Designing a nanobody against the toxin RelE

The target is RelE, an addiction module toxin from the Parcubacteria group, and the sequence used may be a single domain of the protein. The site lies mainly on its strands and neighboring loops, with a helix contributing, and mixes hydrophobic side chains with polar and basic ones.

Target sequence: MSFQLFYTQQSRKDLAGFDKKQVIQILNKLEFFINQRSPLKYAKPLTGPLKGLFRFRIGDFRAIFHKNTNNKITILTILTIKQRKDLY

Starting binder, a nanobody of 119 residues: EVQLVESGGGLVQPGGSLRLSCAASGFTFSDYMMSWVRQAPGKGLEWVSYIYVDGGITNYADSVKGRFTISRDNSKNTLYLQMNSLRAEDTASYYCARVSFDEYTYDVWGQGTLVTVSS

Predicted complex (target, then binder):
């Protein structure tokens, strides 16, 4: 089973709103997840309004993604990256 | 004012088709993932379908897969649901909803449009 990451225009726009250290942290962690034997073990399947989508947690960030498997290749498409709501 | 207004509901025979529309205003429609949600008489809310911001990713409840098609036209700020091969169990009020990734919920709802499938 092979896994690949793709980033939508919206997720790239989201990344552009974070500082350089945060972007590096996010990209490195996403690459780490997909290089594991079972990348989806690090993901939470979403329910309710987002049923069928998944989430990676990266420190204070959440990456929401769509999973599509075709011919033993699984593409994880990052749809949005949000920083966890703080008390501010 | 952020608004979603559904239209296109009505009475249709089993096996028939309807196309629902949802007109969006007061926000940048192309920035938001959208959903259709329905509520049958006397029942709770049932998610029907969602569509990503650019229309490139869609998903459907098993009960409607293959019969319903969600689409959007970002130039017209409009969400659509094409409903084919309608069944009595599709009778419901159909709501257009804006998805919030921050809370994993719907933060804006329309008032709904009634679809009745009956002979």
């Amino acid at each position: 089973m092979s896994f690949q990451l793709f980033y939508t225009q919206q997720s790239r726009k989201d990344l552009a709103g974070f500082d350089k250290k945060q972007v590096i942290q996010i990209l490195n962690k996403l690459e780490f997840f997909i290089n594991q034997r079972s990348p989806l073990k690090y993901a939470k399947p979403l329910t309710g309004p987002l049923k069928g989508l998944f989430r990676f947690r990266i420190g204070d960030f959440r990456a929401i993604f769509h999973k599509n498997t075709n011919n033993k290749i699984t593409i994880l498409t990052i749809l949005t990256i949000k920083q966890r709501k703080d008390l501010y | 004012e952020v608004q979603l207004v559904e239209s296109g509901g009505g009475l249709v025979q089993p096996g028939g088709s309807l196309r629902l529309s949802c007109a969006a205003s007061g926000f940048t429609f192309s920035d938001y993932m959208m959903s259709w949600v329905r509520q049958a008489p006397g029942k709770g809310l049932e998610w029907v379908s969602y569509i990503y911001v650019d229309g490139g990713i869609t998903n459907y409840a098993d009960s409607v897969k293959g019969r319903f098609t969600i689409s959007r036209d970002n130039s017209k700020n409009t969400l659509y649901l094409q409903m084919n091969s309608l069944r009595a169990e599709d009778t419901a009020s159909y709501y257009c909803a804006r998805v919030s990734f921050d809370e994993y919920t719907y933060d804006v709802w329309g008032q709904g449009t009634l679809v009745t499938v009956s002979s």

Residues are numbered sequentially along each chain, with no antibody numbering scheme. All structures are predictions, and every effect on binding is computed from them rather than measured. Each candidate carries one mutation in the binder and is compared with the reference, the best design so far, which at first is the starting nanobody.

The first candidate, Tyr106Arg in CDR3, is predicted to bind far worse. The tyrosine rests against the target's Pro49, while with arginine the model cannot place the binder reliably. An aromatic face suits a proline ring, and a flexible cation is probably a poor substitute on so basic a target.

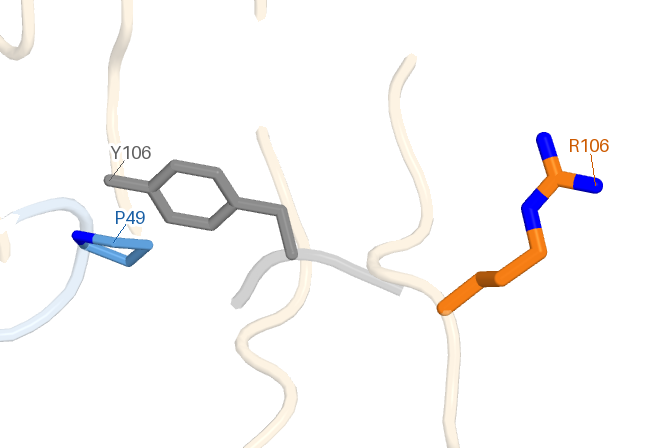
Tyr106Arg, laid onto the reference pose near the target's Pro49, with the old side chain in gray, the new one in orange and target residues in blue. Dashes in these pictures mark polar contacts in a single prediction; the text counts only contacts that most of the models share.

Asp102Gly, also in CDR3, leaves the modelled interface about as good as before. The aspartate lies against the target's Lys85, whereas glycine only grazes Leu87. Since the side chain can go at no evident cost, it seems to contribute little here.

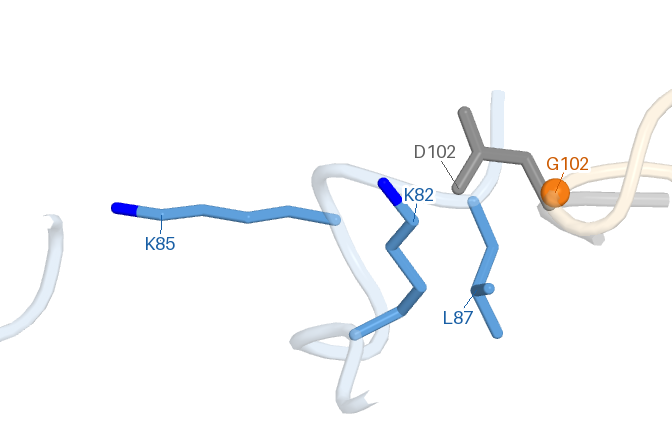
Asp102Gly, with the target's Lys82, Lys85 and Leu87.

With Asn59Glu in CDR2, predicted binding is essentially unchanged. Asparagine hydrogen bonds to the backbone of the target's Lys51; glutamate instead leans on His66 and bonds to that. Meanwhile the binder's Met33 loses the target's Leu50, and its Tyr50 loses a bond to the Lys51 backbone, so gains and losses may cancel.

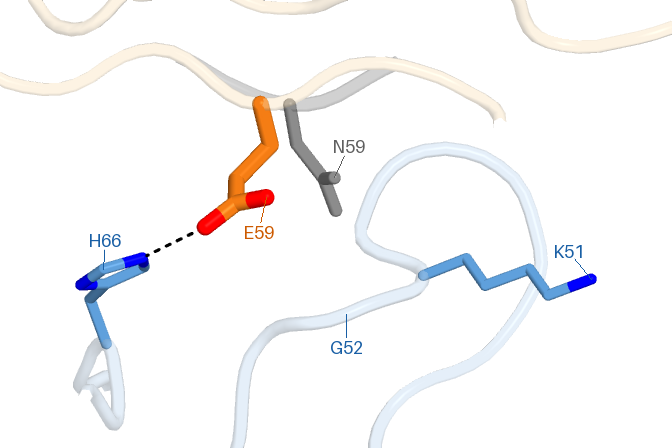
Asn59Glu, with the target's Lys51, Gly52 and His66.

Ile57Thr, in the same loop, is disfavored by the calculation. Isoleucine sits against the target's His66, and the threonine variant yields no trustworthy pose. Threonine keeps the branching but is smaller and more polar, which suggests that nonpolar bulk is useful beside the histidine ring.

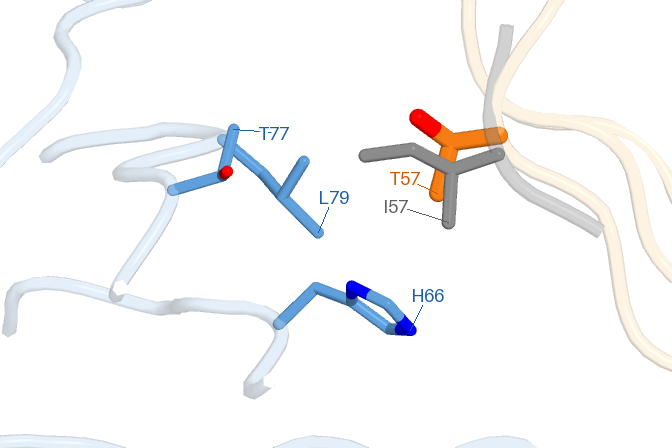
Ile57Thr, with the target's His66, Thr77 and Leu79.

Val99Met, at the start of CDR3, is expected to be a weaker binder. Valine touches the target's Leu50, but the position of the methionine variant is too uncertain to assign contacts. Both residues are hydrophobic, so length or shape is the likelier problem.

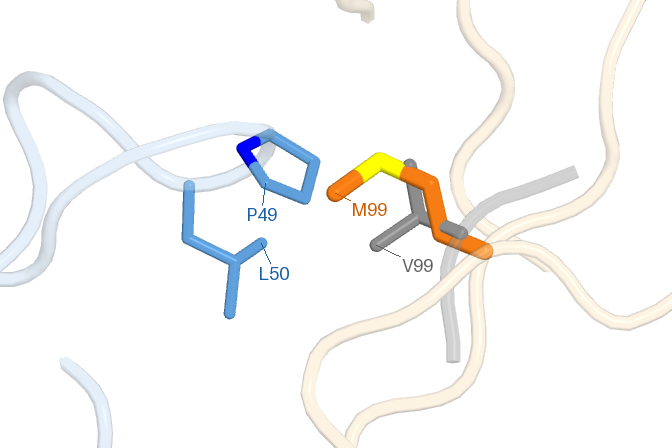
Val99Met, with the target's Pro49 and Leu50.

Ser35Asp in CDR1 is less likely to bind, by the model. Serine just brushes the target's Pro49, and with aspartate no dependable complex emerges. A carboxylate may be costly next to a proline, which offers it neither a positive charge nor a hydrogen bond donor.

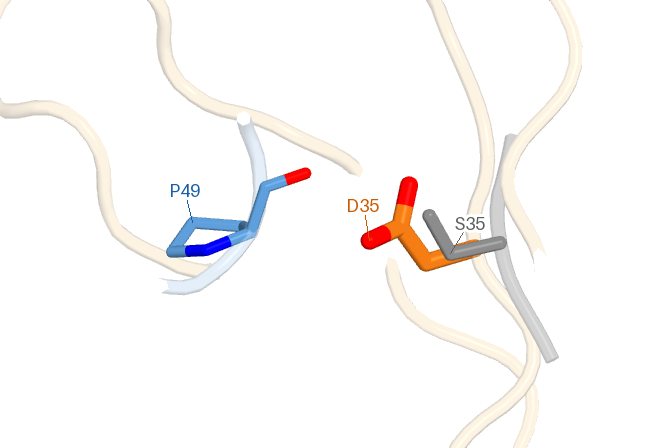
Ser35Asp, with the target's Pro49.

With Tyr104Glu in CDR3, the modelled interface improves. Tyrosine lies against the target's Leu50 and Ile64. Glutamate gives up Ile64, keeps Leu50 and forms a salt bridge with the target's Arg62, which also gains a hydrogen bond from the backbone of the binder's Asp102. The position seems to straddle a boundary, where the stem of a glutamate can touch nonpolar surface while its tip pairs with arginine. This candidate becomes the reference.

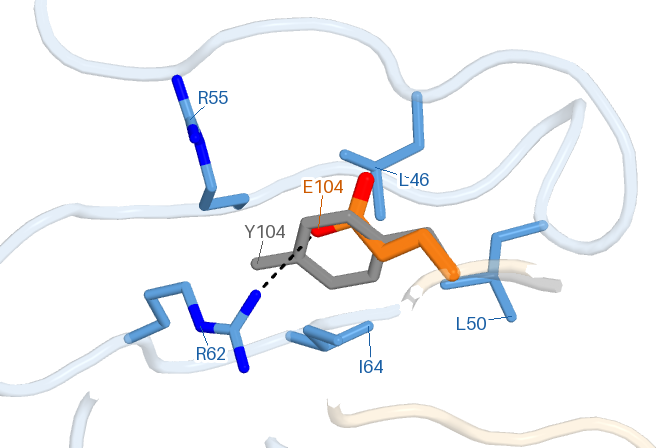
Tyr104Glu, with the target's Leu46, Leu50, Arg55, Arg62 and Ile64.

Asp102Trp makes no appreciable difference to predicted binding. In the new reference, the aspartate has a salt bridge to the target's Arg62 as well as its backbone bond, and touches Lys82. Tryptophan keeps the backbone bond and spreads over Arg62, Lys82, Gln83 and Arg84, while the binder's Tyr50 and Val53 pick up the target's Leu50 and Gln10, respectively. The wider contact may merely repay the lost charge pair, and the mutation is not kept.

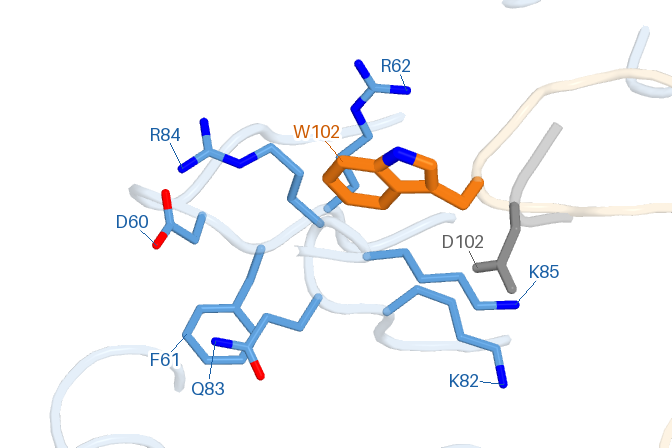
Asp102Trp, with the target's Arg62 and the stretch from Lys82 to Lys85.

Val99Tyr is predicted to bind worse. The ring reaches the target's Pro49 in addition to Leu50, and the binder's Tyr50 gains contact with Leu50 too. However, the binder's Glu104 leaves that leucine, and the backbone bond from Asp102 to the target's Arg62 disappears. Together with the methionine result, this suggests that a larger side chain at 99 disturbs the seating of CDR3.

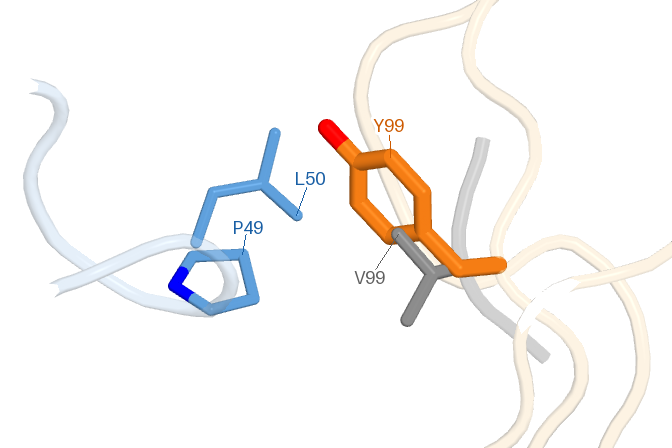
Val99Tyr, with the target's Pro49 and Leu50.

The calculation strongly favors Tyr50Trp in CDR2. Tryptophan does what tyrosine did, hydrogen bonding to the backbone of the target's Lys51 and resting on Leu53. Elsewhere, the binder's framework residue Trp47 comes against Lys51, and its Ile57 loses contact with the target's Leu79. These small shifts do not explain so large a gain, though the broader indole may fit the surface more closely while still supplying a donor. The reference now carries Trp50 and Glu104.

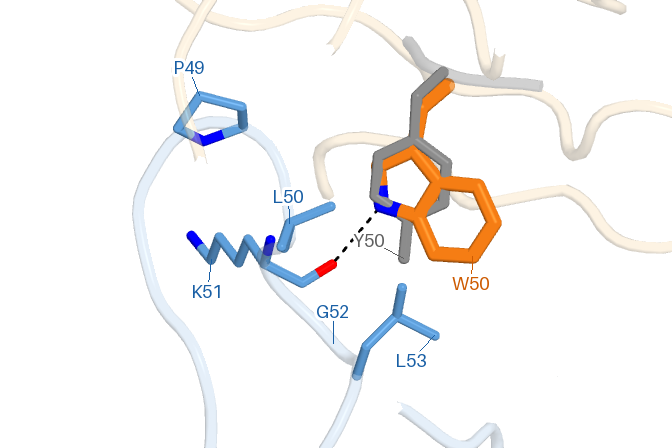
Tyr50Trp, with the target's residues from Pro49 to Leu53.

Tyr52Met, nearby in CDR2, makes the modelled interface deteriorate sharply. Tyrosine lies against the target's Thr8 and Leu79, and hydrogen bonds both to Thr8 and to the Leu79 backbone. Methionine retains only the nonpolar contact with Leu79, and a salt bridge between the binder's Glu104 and the target's Arg55 is also lost. A rigid ring with a polar tip appears to hold this part of the interface as a flexible thioether cannot.

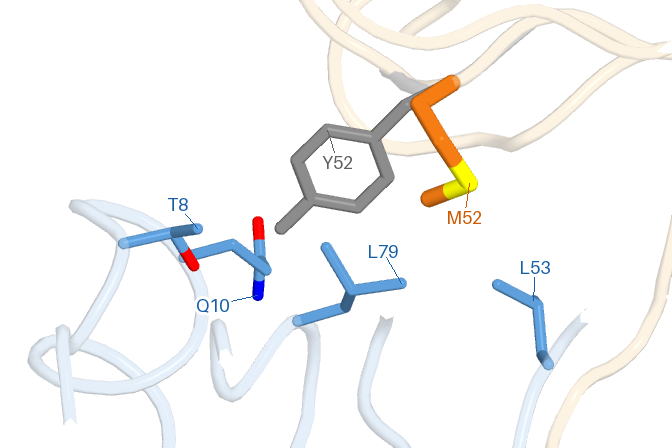
Tyr52Met, with the target's Thr8, Gln10, Leu53 and Leu79.

Met33Leu in CDR1 is expected to bind about as well as the reference. Methionine nestles against the target's Leu50 and Leu53, whereas the shorter leucine only skims those two and Pro49. Close contact from this position therefore seems dispensable, although methionine stays.

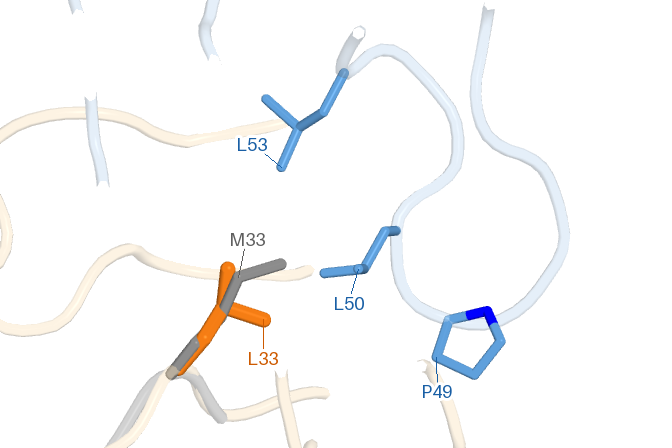
Met33Leu, with the target's Pro49, Leu50 and Leu53.

Asp102Gln is predicted to bind better. The aspartate in this reference touches the target's Lys82 and bonds through its own backbone to Arg62. Glutamine preserves that bond, adds one to the backbone of the target's Gln83 and lies along Lys85. Neither glycine nor tryptophan helped in earlier references, so the benefit probably comes from the reach and hydrogen bonding of the amide more than from removing a charge. Gln102 joins Trp50 and Glu104 in the reference.

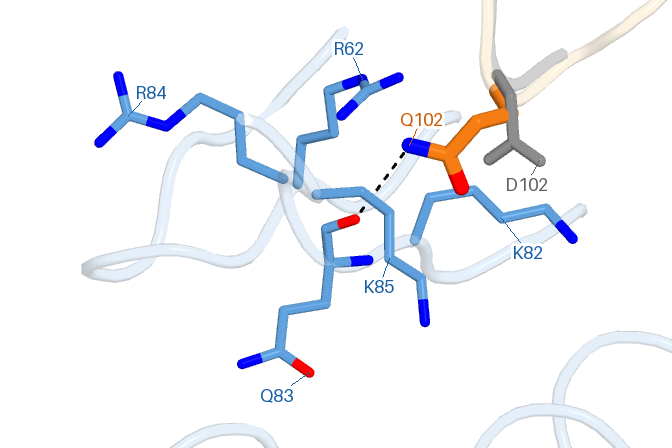
Asp102Gln, with the target's Arg62 and residues Lys82 through Lys85.

Phe101Leu in CDR3 is much less likely to bind, by the model. Phenylalanine sits among the target's Leu50, Ile64, Thr80 and Lys82; leucine still touches the first three but falls short of Lys82. The penalty is large for so modest a change in contacts, hinting that the size and flatness of the ring matter beyond simple hydrophobicity.

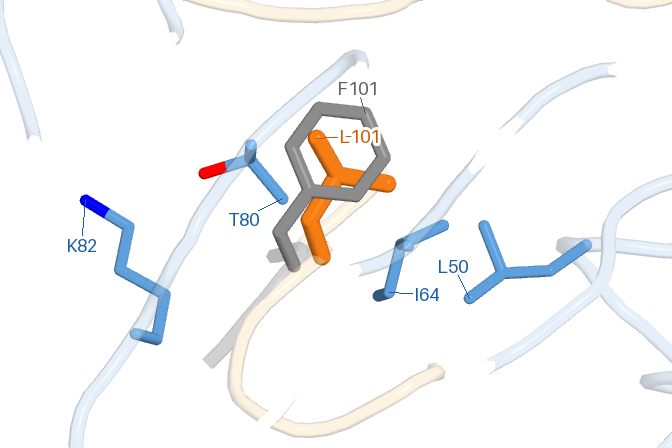
Phe101Leu, with the target's Leu50, Ile64, Thr80 and Lys82.

The calculation is indifferent to Ser35Asn. Where serine hardly meets the target's Pro49, asparagine presses against it and hydrogen bonds to its backbone, but the binder's Phe101 loses the target's Ile64. Unlike the aspartate tried earlier, the amide can donate to a carbonyl, which may be why it is tolerated. Serine is retained.

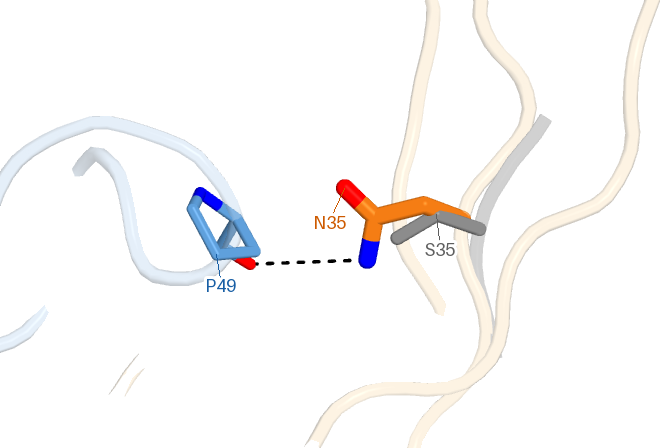
Ser35Asn, with the target's Pro49.

Tyr52Phe is expected to be a weaker binder. The ring still contacts the target's Thr8 and Leu79, but without the hydroxyl the hydrogen bonds to both are gone. The binder's Asp31 also loses its salt bridge to the target's Lys13. The setback is smaller than with methionine, consistent with ring and hydroxyl each contributing.

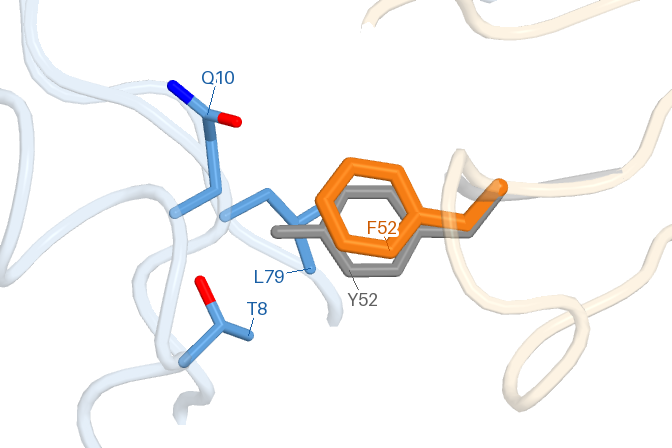
Tyr52Phe, with the target's Thr8, Gln10 and Leu79.

With Phe101Asn, the modelled interface deteriorates badly. Asparagine abandons the target's Leu50, Ile64 and Thr80 and scarcely reaches Lys82. The binder's Gln102 loses its bonds to the target's Arg62 and Gln83, and Glu104 loses its salt bridge to Arg62. A small polar residue is ill suited to this largely nonpolar patch, and the neighboring polar contacts may depend on having it filled.

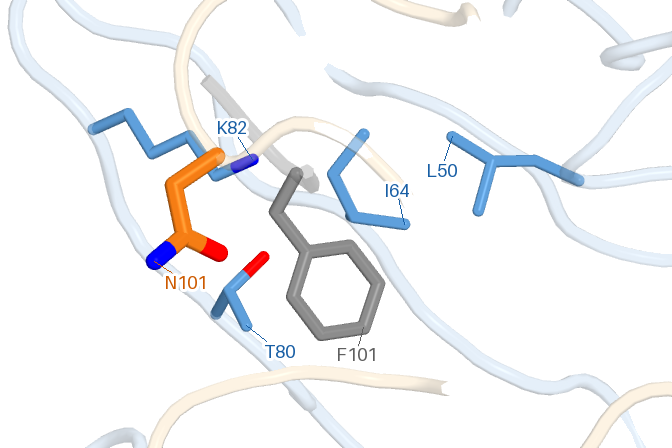
Phe101Asn, with the target's Leu50, Ile64, Thr80 and Lys82.

Phe101Val is predicted to bind worse. Of the target residues around the ring, valine keeps only Leu50, and the binder's Gln102 and Glu104 both let go of the target's Arg62. Again a smaller residue fails to stand in for phenylalanine, although the contacts do not explain why valine costs less than leucine.

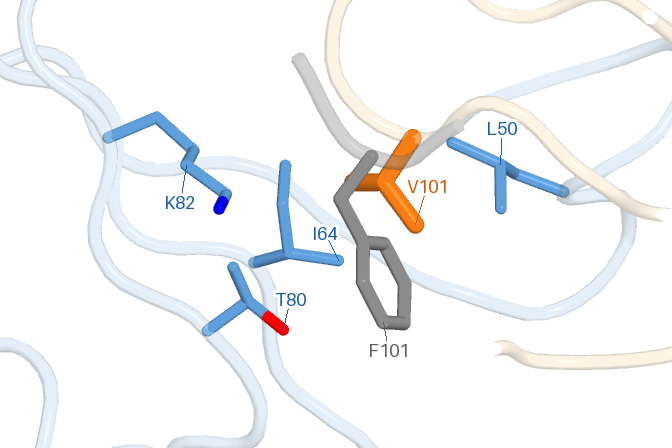
Phe101Val, with the target's Leu50, Ile64, Thr80 and Lys82.

Val53Gln in CDR2 leaves predicted binding about where it was. Valine is only marginally in touch with the target's Gln10, whereas glutamine lies against it and forms a hydrogen bond; the backbone of the binder's Phe101 also gains a bond to the target's Arg62. An amide pairing on this helix may be worth little more than the bonds to water it replaces, and the reference stands.

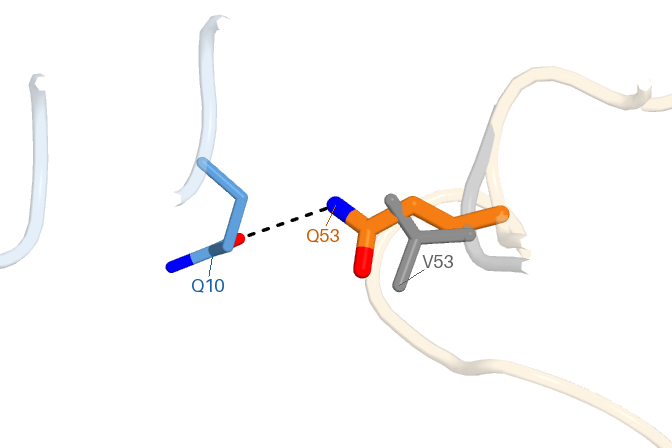
Val53Gln, with the target's Gln10.

The best design overall carries Tyr50Trp, Asp102Gln and Tyr104Glu. It is predicted to bind far better than the starting nanobody, and the model is confident in its interface.

Final sequence: EVQLVESGGGLVQPGGSLRLSCAASGFTFSDYMMSWVRQAPGKGLEWVSWIYVDGGITNYADSVKGRFTISRDNSKNTLYLQMNSLRAEDTASYYCARVSFQEETYDVWGQGTLVTVSS

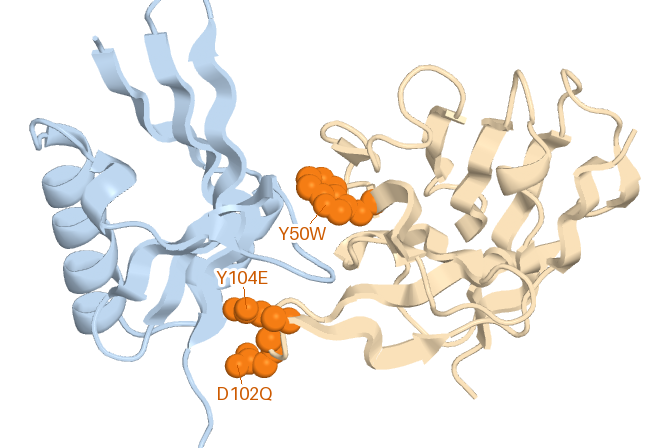
The final complex, with the target in pale blue, the binder in pale orange and the side chains that differ from the start as orange spheres.

What the predictions favor against this target is a set of aromatic anchors with well-placed polar partners around them. On the binder, position 101 calls for phenylalanine against the target's Leu50, Ile64, Thr80 and Lys82. Position 52 calls for tyrosine, with both its ring and its hydroxyl engaging the target's Thr8 and Leu79. Tryptophan is preferred at 50, where it covers the target's Leu53 and bonds to the Lys51 backbone. Tyr106 and the compact Val99 are best left beside the target's Pro49, and Ile57 beside His66. Toward the basic side of the site, the model favors glutamate at 104, paired with the target's Arg55 and Arg62, and glutamine at 102, reaching the Gln83 backbone.

The calculations argue against shrinking Phe101, removing the ring or hydroxyl of Tyr52, enlarging Val99, putting a smaller polar residue at 57, or placing charge near the target's Pro49, whether arginine at 106 or aspartate at 35. Binder positions 33, 53 and 59 tolerate the substitutions tried without benefiting from them. A new hydrogen bond or a wider contact is no guarantee of better predicted binding, especially when it comes at the expense of existing contacts.